# Side-chain changes in a minibinder against a cupin barrel protein

The target is the Cupin 2 conserved barrel domain-containing protein.

Target sequence: MSTFTRDNTELAVDVPGAGQQHRAEAGGMTIALERWNAGLDTAEWFADLPGGACQEPHWGYCLKGRVTMRYADGGTEEITAGQAYYIRPGHNAHLVEDTEFVEFTLADRTPGINTVELESAGQR

Starting binder sequence: QLLRGYDFDFDVRRDPDTVTLTMEVRRRASGKVIFRAIETAPRAEADLDDLAARAIARFRSFLRNTM

The two are predicted to dock like this:
Amino acid sequence: MSTFTRDNTELAVDVPGAGQQHRAEAGGMTIALERWNAGLDTAEWFADLPGGACQEPHWGYCLKGRVTMRYADGGTEEITAGQAYYIRPGHNAHLVEDTEFVEFTLADRTPGINTVELESAGQR
Amino acid sequence: QLLRGYDFDFDVRRDPDTVTLTMEVRRRASGKVIFRAIETAPRAEADLDDLAARAIARFRSFLRNTM
Repeated sequence: MSTFTRDNTELAVDVPGAGQQHRAEAGGMTIALERWNAGLDTAEWFADLPGGACQEPHWGYCLKGRVTMRYADGGTEEITAGQAYYIRPGHNAHLVEDTEFVEFTLADRTPGINTVELESAGQR
Repeated sequence: QLLRGYDFDFDVRRDPDTVTLTMEVRRRASGKVIFRAIETAPRAEADLDDLAARAIARFRSFLRNTM
């Protein structure tokens, strides 16, 4: 499959009261279509990760709304509709608006597993 | 990686043709549900350990690939 919509991809994440992610695997990347409600803050999601933050870089494009990124090193950045973005490791997010974006993360390269092929059908 | 700050709650439903495992993940400190996954398999081929492993893998991927 070469095009992805919420209608043809797997509902991979459902956070009650907060939003959803639909996901596909292609070309060595996880492709995520995300919709989140205003008021979301990711701190509780990542609290047990190193630095209390997500350590995976992401690339994407913001379709709607605004995200405030907080970094473990103290930096902040803002992503708004119409912007392509790069999110560096050590991040959390806060949303003051309903937000929609497409986000890309490199596939997990754990030795001995071809995760791209195992996940290509949107199920394992 | 250690997932000590989370509580995992599993529910299994057996229908005539399918088995469905639902996992809810709760942040231990707050009790707030932060993630839910649903995994299914044909009843004839259902393996609960595999369904649980797939759900846990989905939570790990959520932490890696979301936001």

All structures and binding outcomes described here are computed predictions, not measurements.

## 1. K32Y/I34D

The first variant changes binder loop residue K32, which grazes target E44, and I34, which rests against target W45 from the third strand. Predicted binding moves downward with K32Y/I34D, and the starting design is kept. The variant cannot be placed reliably on the target. A carboxylate is probably a poor substitute for a hydrophobic group beside tryptophan, although the effects of the two changes cannot be separated.

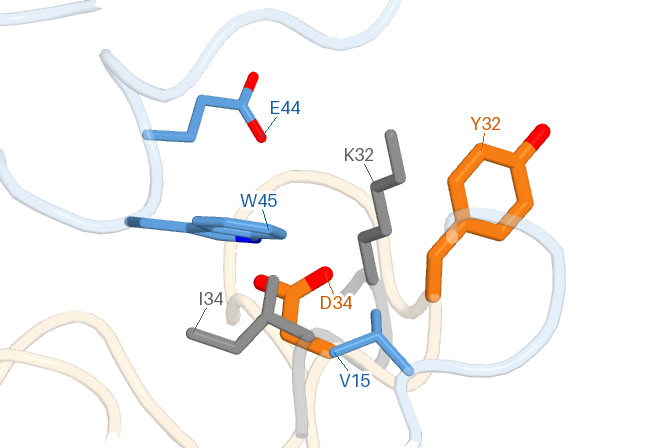
K32Y/I34D near target V15, E44 and W45, with old side chains in gray, new ones in orange and target residues in blue. Only one of the repeated predictions is pictured each time, with dashes for its possible hydrogen bonds; only those that persist from model to model count as bonds in the text.

## 2. F35H

Binder F35, also on the third strand, lies against target V13. Set against the starting design, the F35H variant is predicted to bind about equally well, and it is not adopted. Histidine finds no lasting partner, and binder F62 loses touch with target V15. These contacts appear dispensable in this background.

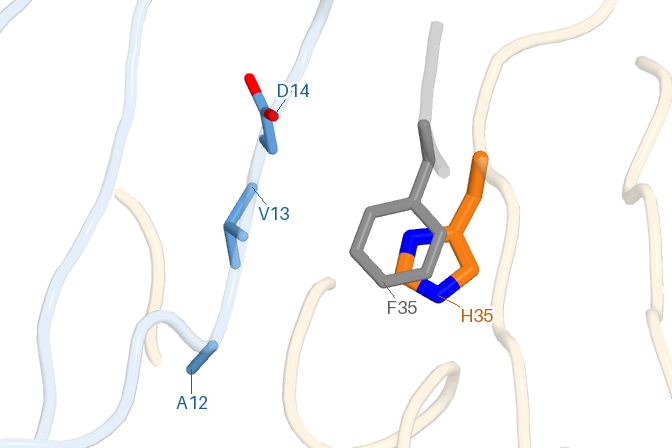
F35H beside target A12, V13 and D14.

## 3. N65F

In the binder's helix, N65 touches target T30 and T105, while its backbone hydrogen-bonds to target Q21. As far as predicted binding goes, N65F is beneficial, and it is carried forward. Phenylalanine keeps those contacts and adds target R23 and A107, although binder R64 loses its hold on target L106 and D108. The larger, nonpolar ring probably covers this patch more fully than the amide does.

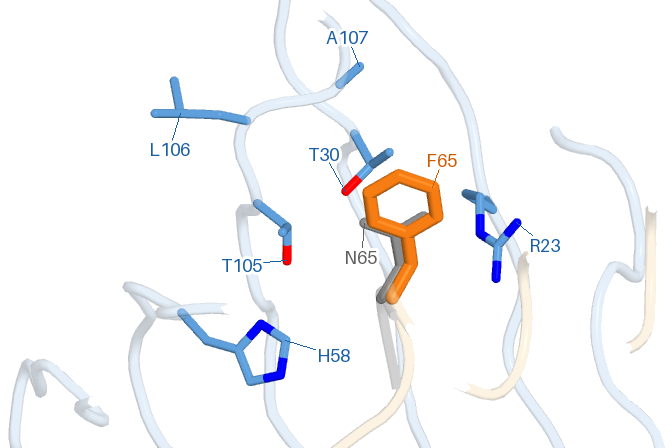
N65F among target R23, T30, T105 and A107.

## 4. F35H with N65F present

Histidine again replaces binder F35, the neighbor of target V13, now in the design carrying F65. The predicted direction of binding is sharply downward, and F35 stays. No dependable binding arrangement emerges. The contacts do not explain the difference from variant 2, but a change tolerated in one sequence evidently need not be tolerated in a close relative.

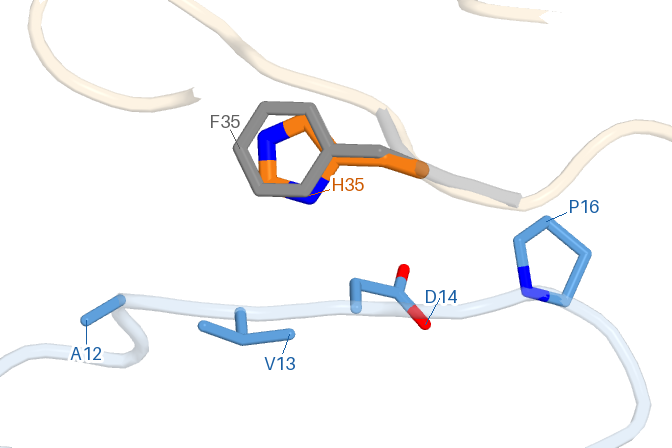
F35H laid onto the earlier design's pose, near target A12, V13, D14 and P16.

## 5. F65W

Binder F65 sits against target R23, T30, T105 and A107, with its backbone bonded to target Q21. Compared with the best design so far, the F65W variant is expected to bind far more weakly, so it is dropped. Its position on the target is uncertain. A site that accommodates a single ring may lack room for the fused rings of tryptophan.

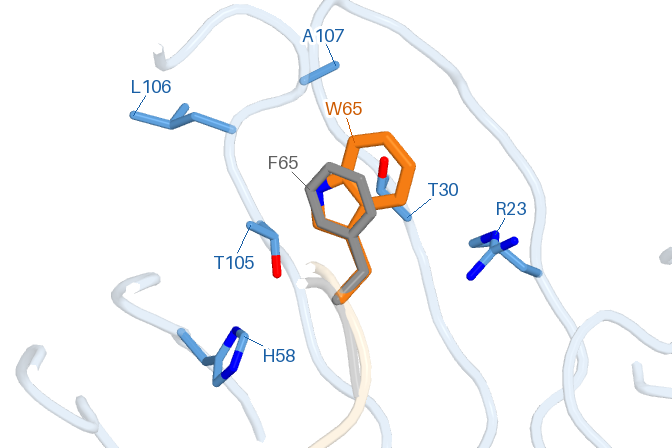
F65W among target R23, T30, T105 and A107.

## 6. F62Y/L63Y

Two binder helix residues become tyrosine: F62, which contacts target V13, V15 and W45, and L63, which contacts target F46 and L49. For modelled binding, F62Y/L63Y is strongly detrimental, and neither change is kept.

Y62 loses target V15, while Y63 retains its partners and also reaches target N114 and V116. Elsewhere, binder Y6 and T66 lose their contacts with target W45. Hydroxyl groups and added bulk may unsettle this hydrophobic region despite the new contacts, and either change could be responsible.

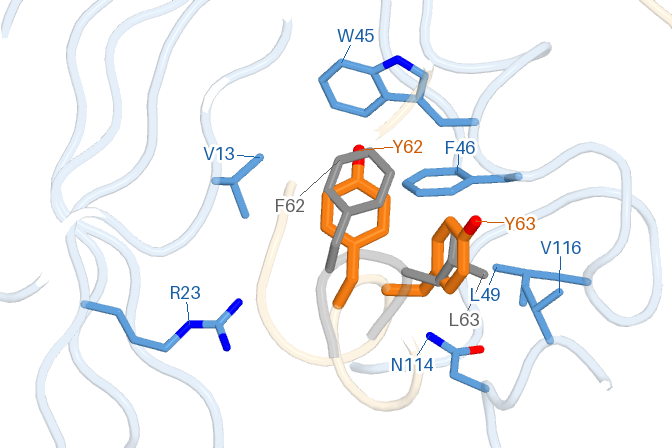
F62Y/L63Y with target V13, W45, F46, L49, N114 and V116.

## 7. R36Y

In the best design so far, binder R36 on the third strand meets target D14 through a salt bridge and a hydrogen bond between backbones. Predicted binding shows essentially no movement with R36Y, and arginine remains. Tyrosine makes no persistent contact, and binder V33 and F62 part from target P16 and V15, respectively. The pairing with D14 seems to contribute little, perhaps because water competes for the charges.

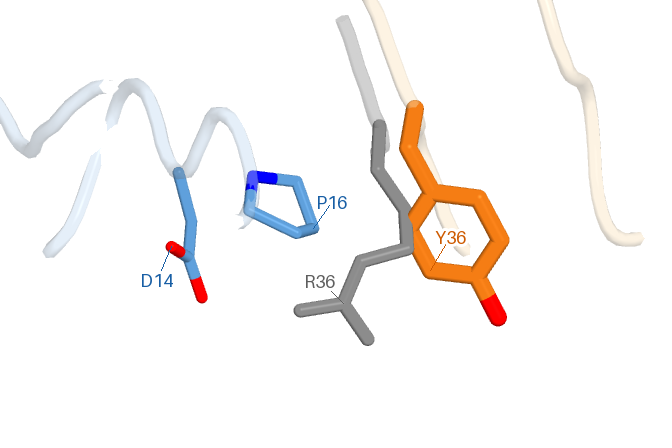
R36Y beside target D14 and P16.

## 8. M67R

The binder's C-terminal M67 nestles among target W36, T42, W45, A93, L95 and F101, and its backbone hydrogen-bonds to target E34, H91 and E103. Against the best design so far, the M67R variant is predicted to bind much more weakly, and it is discarded. It has no well-defined placement on the target. The likely difficulty is burying a charged group in a largely nonpolar pocket that suits flexible, uncharged methionine.

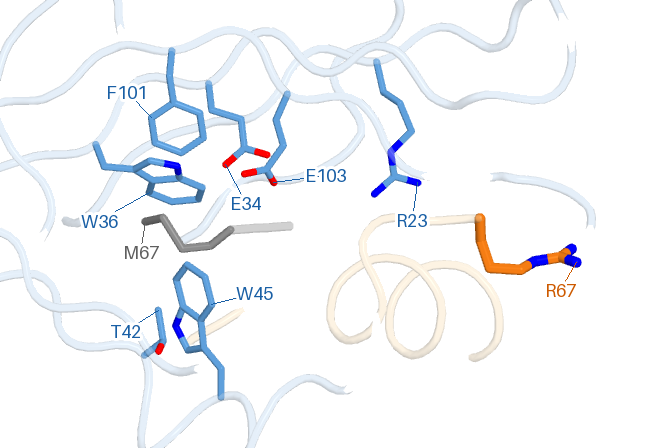
M67R laid onto the earlier design's pose, among target E34, W36, T42, W45, F101 and E103.

## 9. F35W

This variant enlarges the ring of binder F35, next to target V13. In terms of computed binding, F35W is highly detrimental, and it is not retained. Tryptophan only brushes V13. Binder L2 gains target L49, but other contacts disappear, including the hydrogen bond from binder S30 to target E44. The bulkier ring may shift how the binder's strands sit on the target.

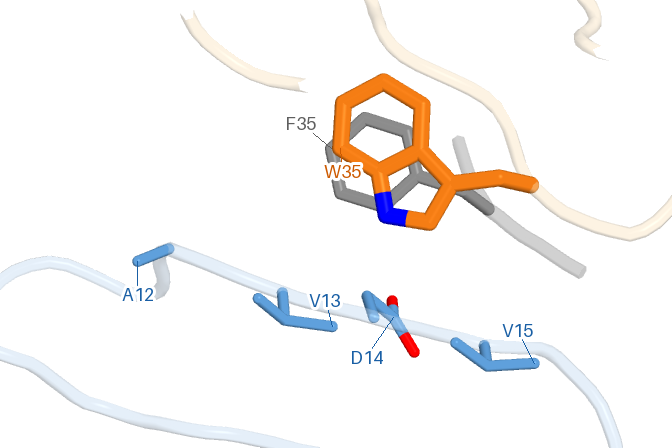
F35W beside target A12, V13, D14 and V15.

## 10. F35G

Here the side chain of binder F35, which touches target V13, is removed altogether. With F35G the predicted trend in binding is downward, so phenylalanine stays. Glycine has no stable target contact, and binder R58 loses its hydrogen bonds to the backbone of target L11 and A12, although binder L2 and K32 gain contacts. Since glycine favors strands poorly, the cost may lie partly in the binder's own fold.

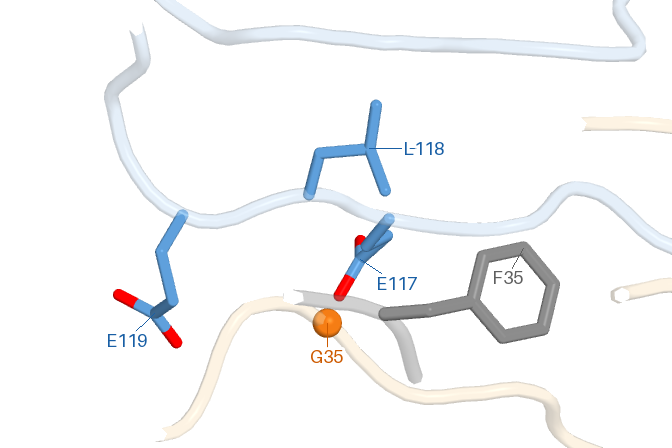
F35G with the old binder laid onto the new pose, showing target E117, L118 and E119.

## 11. G5S

Binder G5 lies in a loop and hydrogen-bonds through its backbone to target D48. The G5S variant and the best design so far are expected to bind about the same, and the change is not taken up. Serine rests against D48 without that bond, while binder Y6 loses its D48 contact and binder R58 gains a salt bridge to target E10. The glycine's hydrogen bond thus appears replaceable.

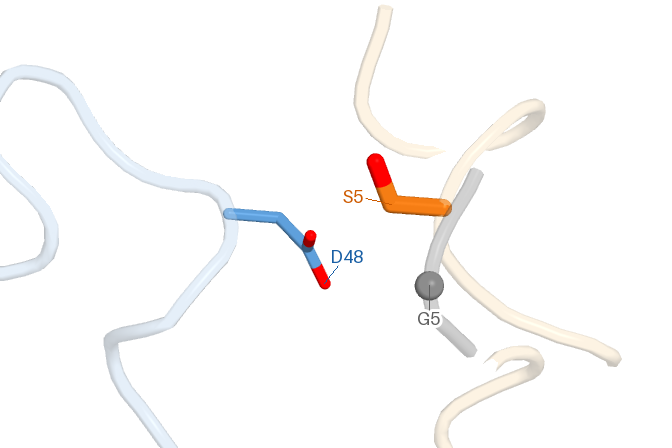
G5S beside target D48.

## 12. Y6H/F62W

Binder Y6, on the first strand, touches target D48 and hydrogen-bonds to the backbone of target W45. Binder F62 meets target V13, V15 and W45 from the helix. Where predicted binding is concerned, Y6H/F62W is severely detrimental, and both changes are set aside.

W62 keeps the same partners, but H6 scarcely reaches D48, and binder I34 separates from target W45. Histidine may be too short to stand in for tyrosine, or tryptophan may crowd the area around W45.

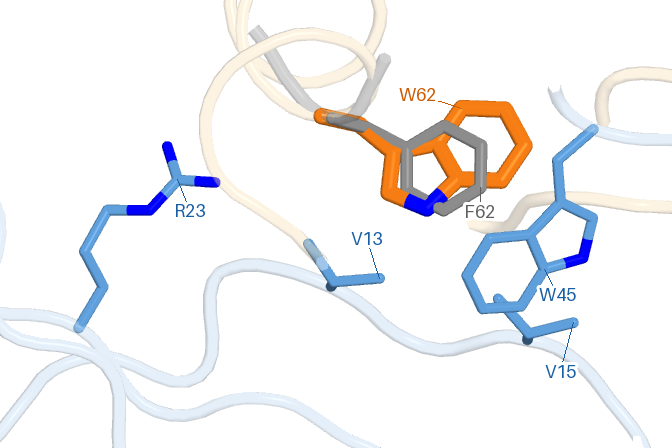
F62W among target V13, V15, R23 and W45.

## 13. G5N/K32V

Both changes fall in binder loops, where the G5 backbone bonds to target D48 and K32 makes only glancing contact with target E44. Predicted binding moves sharply upward with G5N/K32V, and this variant, which also carries N65F, becomes the best design so far.

N5 lies against D48 and V32 against E44. Binder I34 also gains E44, and binder L2 gains target L49. Meanwhile, binder Y6 loses its hydrogen bond to target W45, and binder V33 and F35 leave target P16 and V13. A closer fit along target residues 44 to 49 plausibly outweighs these losses, but neither change can be credited alone.

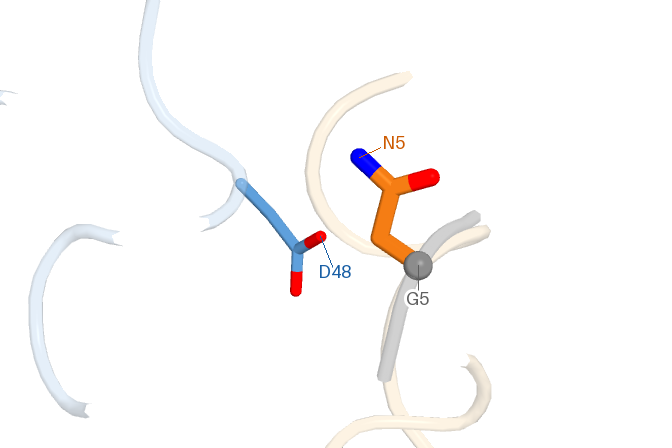
G5N beside target D48, with the old binder laid onto the new pose.

## 14. R27F

From the second strand, binder R27 lies against target E44 and A47 and forms salt bridges with target E44 and D48. Relative to the best design so far, the R27F variant is computed to bind far more weakly, and arginine is retained. The variant yields no trustworthy model of the complex. A phenyl ring cannot pair with carboxylates, which suggests that this acidic patch needs a positive partner.

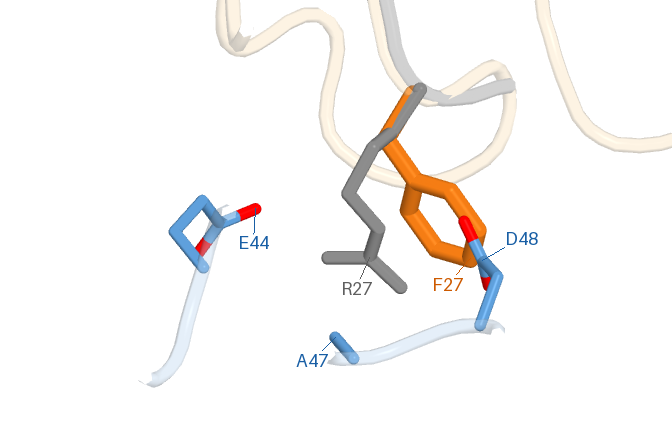
R27F laid onto the earlier design's pose, near target E44, A47 and D48.

## 15. I34L/R64I

Binder I34 contacts target E44 and W45, while binder R64 in the helix forms a salt bridge with target E56. As far as expected binding goes, I34L/R64I is detrimental, and it is not carried forward. L34 keeps both neighbors, and I64 still touches E56 but cannot pair with its charge. Binder Y6 and M67 also lose target D48 and L40, respectively. The missing salt bridge is a plausible cause, though the altered branching at position 34 may contribute.

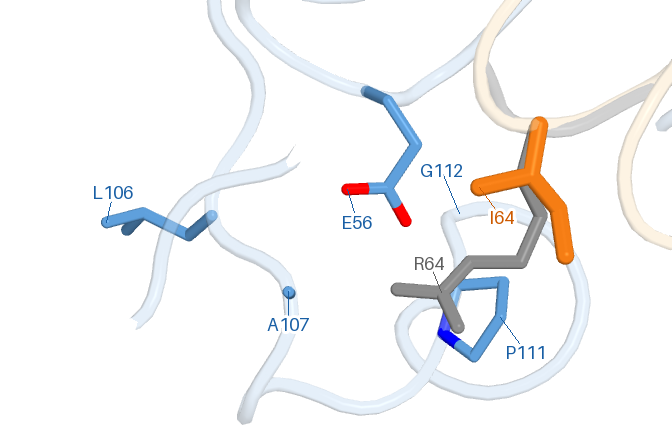
R64I near target E56, L106, A107, P111 and G112.

## 16. Y6F/F65I

This variant removes the hydroxyl of binder Y6, beside target D48, and the ring of binder F65, which covers target R23, T30 and T105. The modelled effect of Y6F/F65I on binding is steeply downward, and neither change is adopted. F6 only skims D48, whereas I65 keeps the same partners and the backbone bond to target Q21. The contacts hardly explain so large a loss, although isoleucine may cover its patch less well than a flat ring.

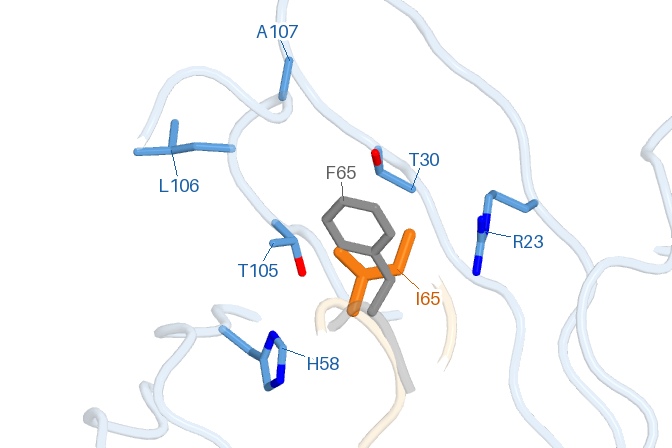
F65I among target R23, T30, H58 and T105.

## The resulting design and the target's preferences

The best design overall is G5N/K32V/N65F. It is predicted to bind far better than the starting design, and its interface is modelled with confidence.

Final binder sequence: QLLRNYDFDFDVRRDPDTVTLTMEVRRRASGVVIFRAIETAPRAEADLDDLAARAIARFRSFLRFTM

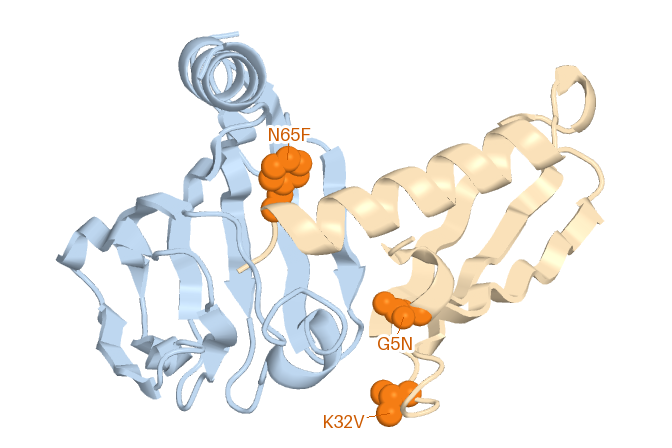
The final complex, with the target in pale blue, the binder in pale orange and the G5N/K32V/N65F side chains as orange spheres.

The predictions favor a binder whose C-terminal end supplies well-fitted hydrophobic groups: methionine at 67 in the pocket lined by target W36, W45 and F101, and phenylalanine at 65 over target R23, T30 and T105. Binder F62, L63 and R64, the last paired with target E56, also seem worth keeping, although the evidence comes only from paired changes.

Along target residues 44 to 49, the predictions favor arginine at binder position 27 to meet E44 and D48, supported by isoleucine at 34, tyrosine at 6, and the combination of asparagine at 5 with valine at 32. Phenylalanine remains the safest choice at 35, even without a target contact in the final model, while position 36 tolerates tyrosine.

They disfavor arginine in the methionine pocket, loss of the positive charge at 27, and tryptophan at 35 or 65. Matching the size and charge of each site appears to matter more than adding bulk or contacts.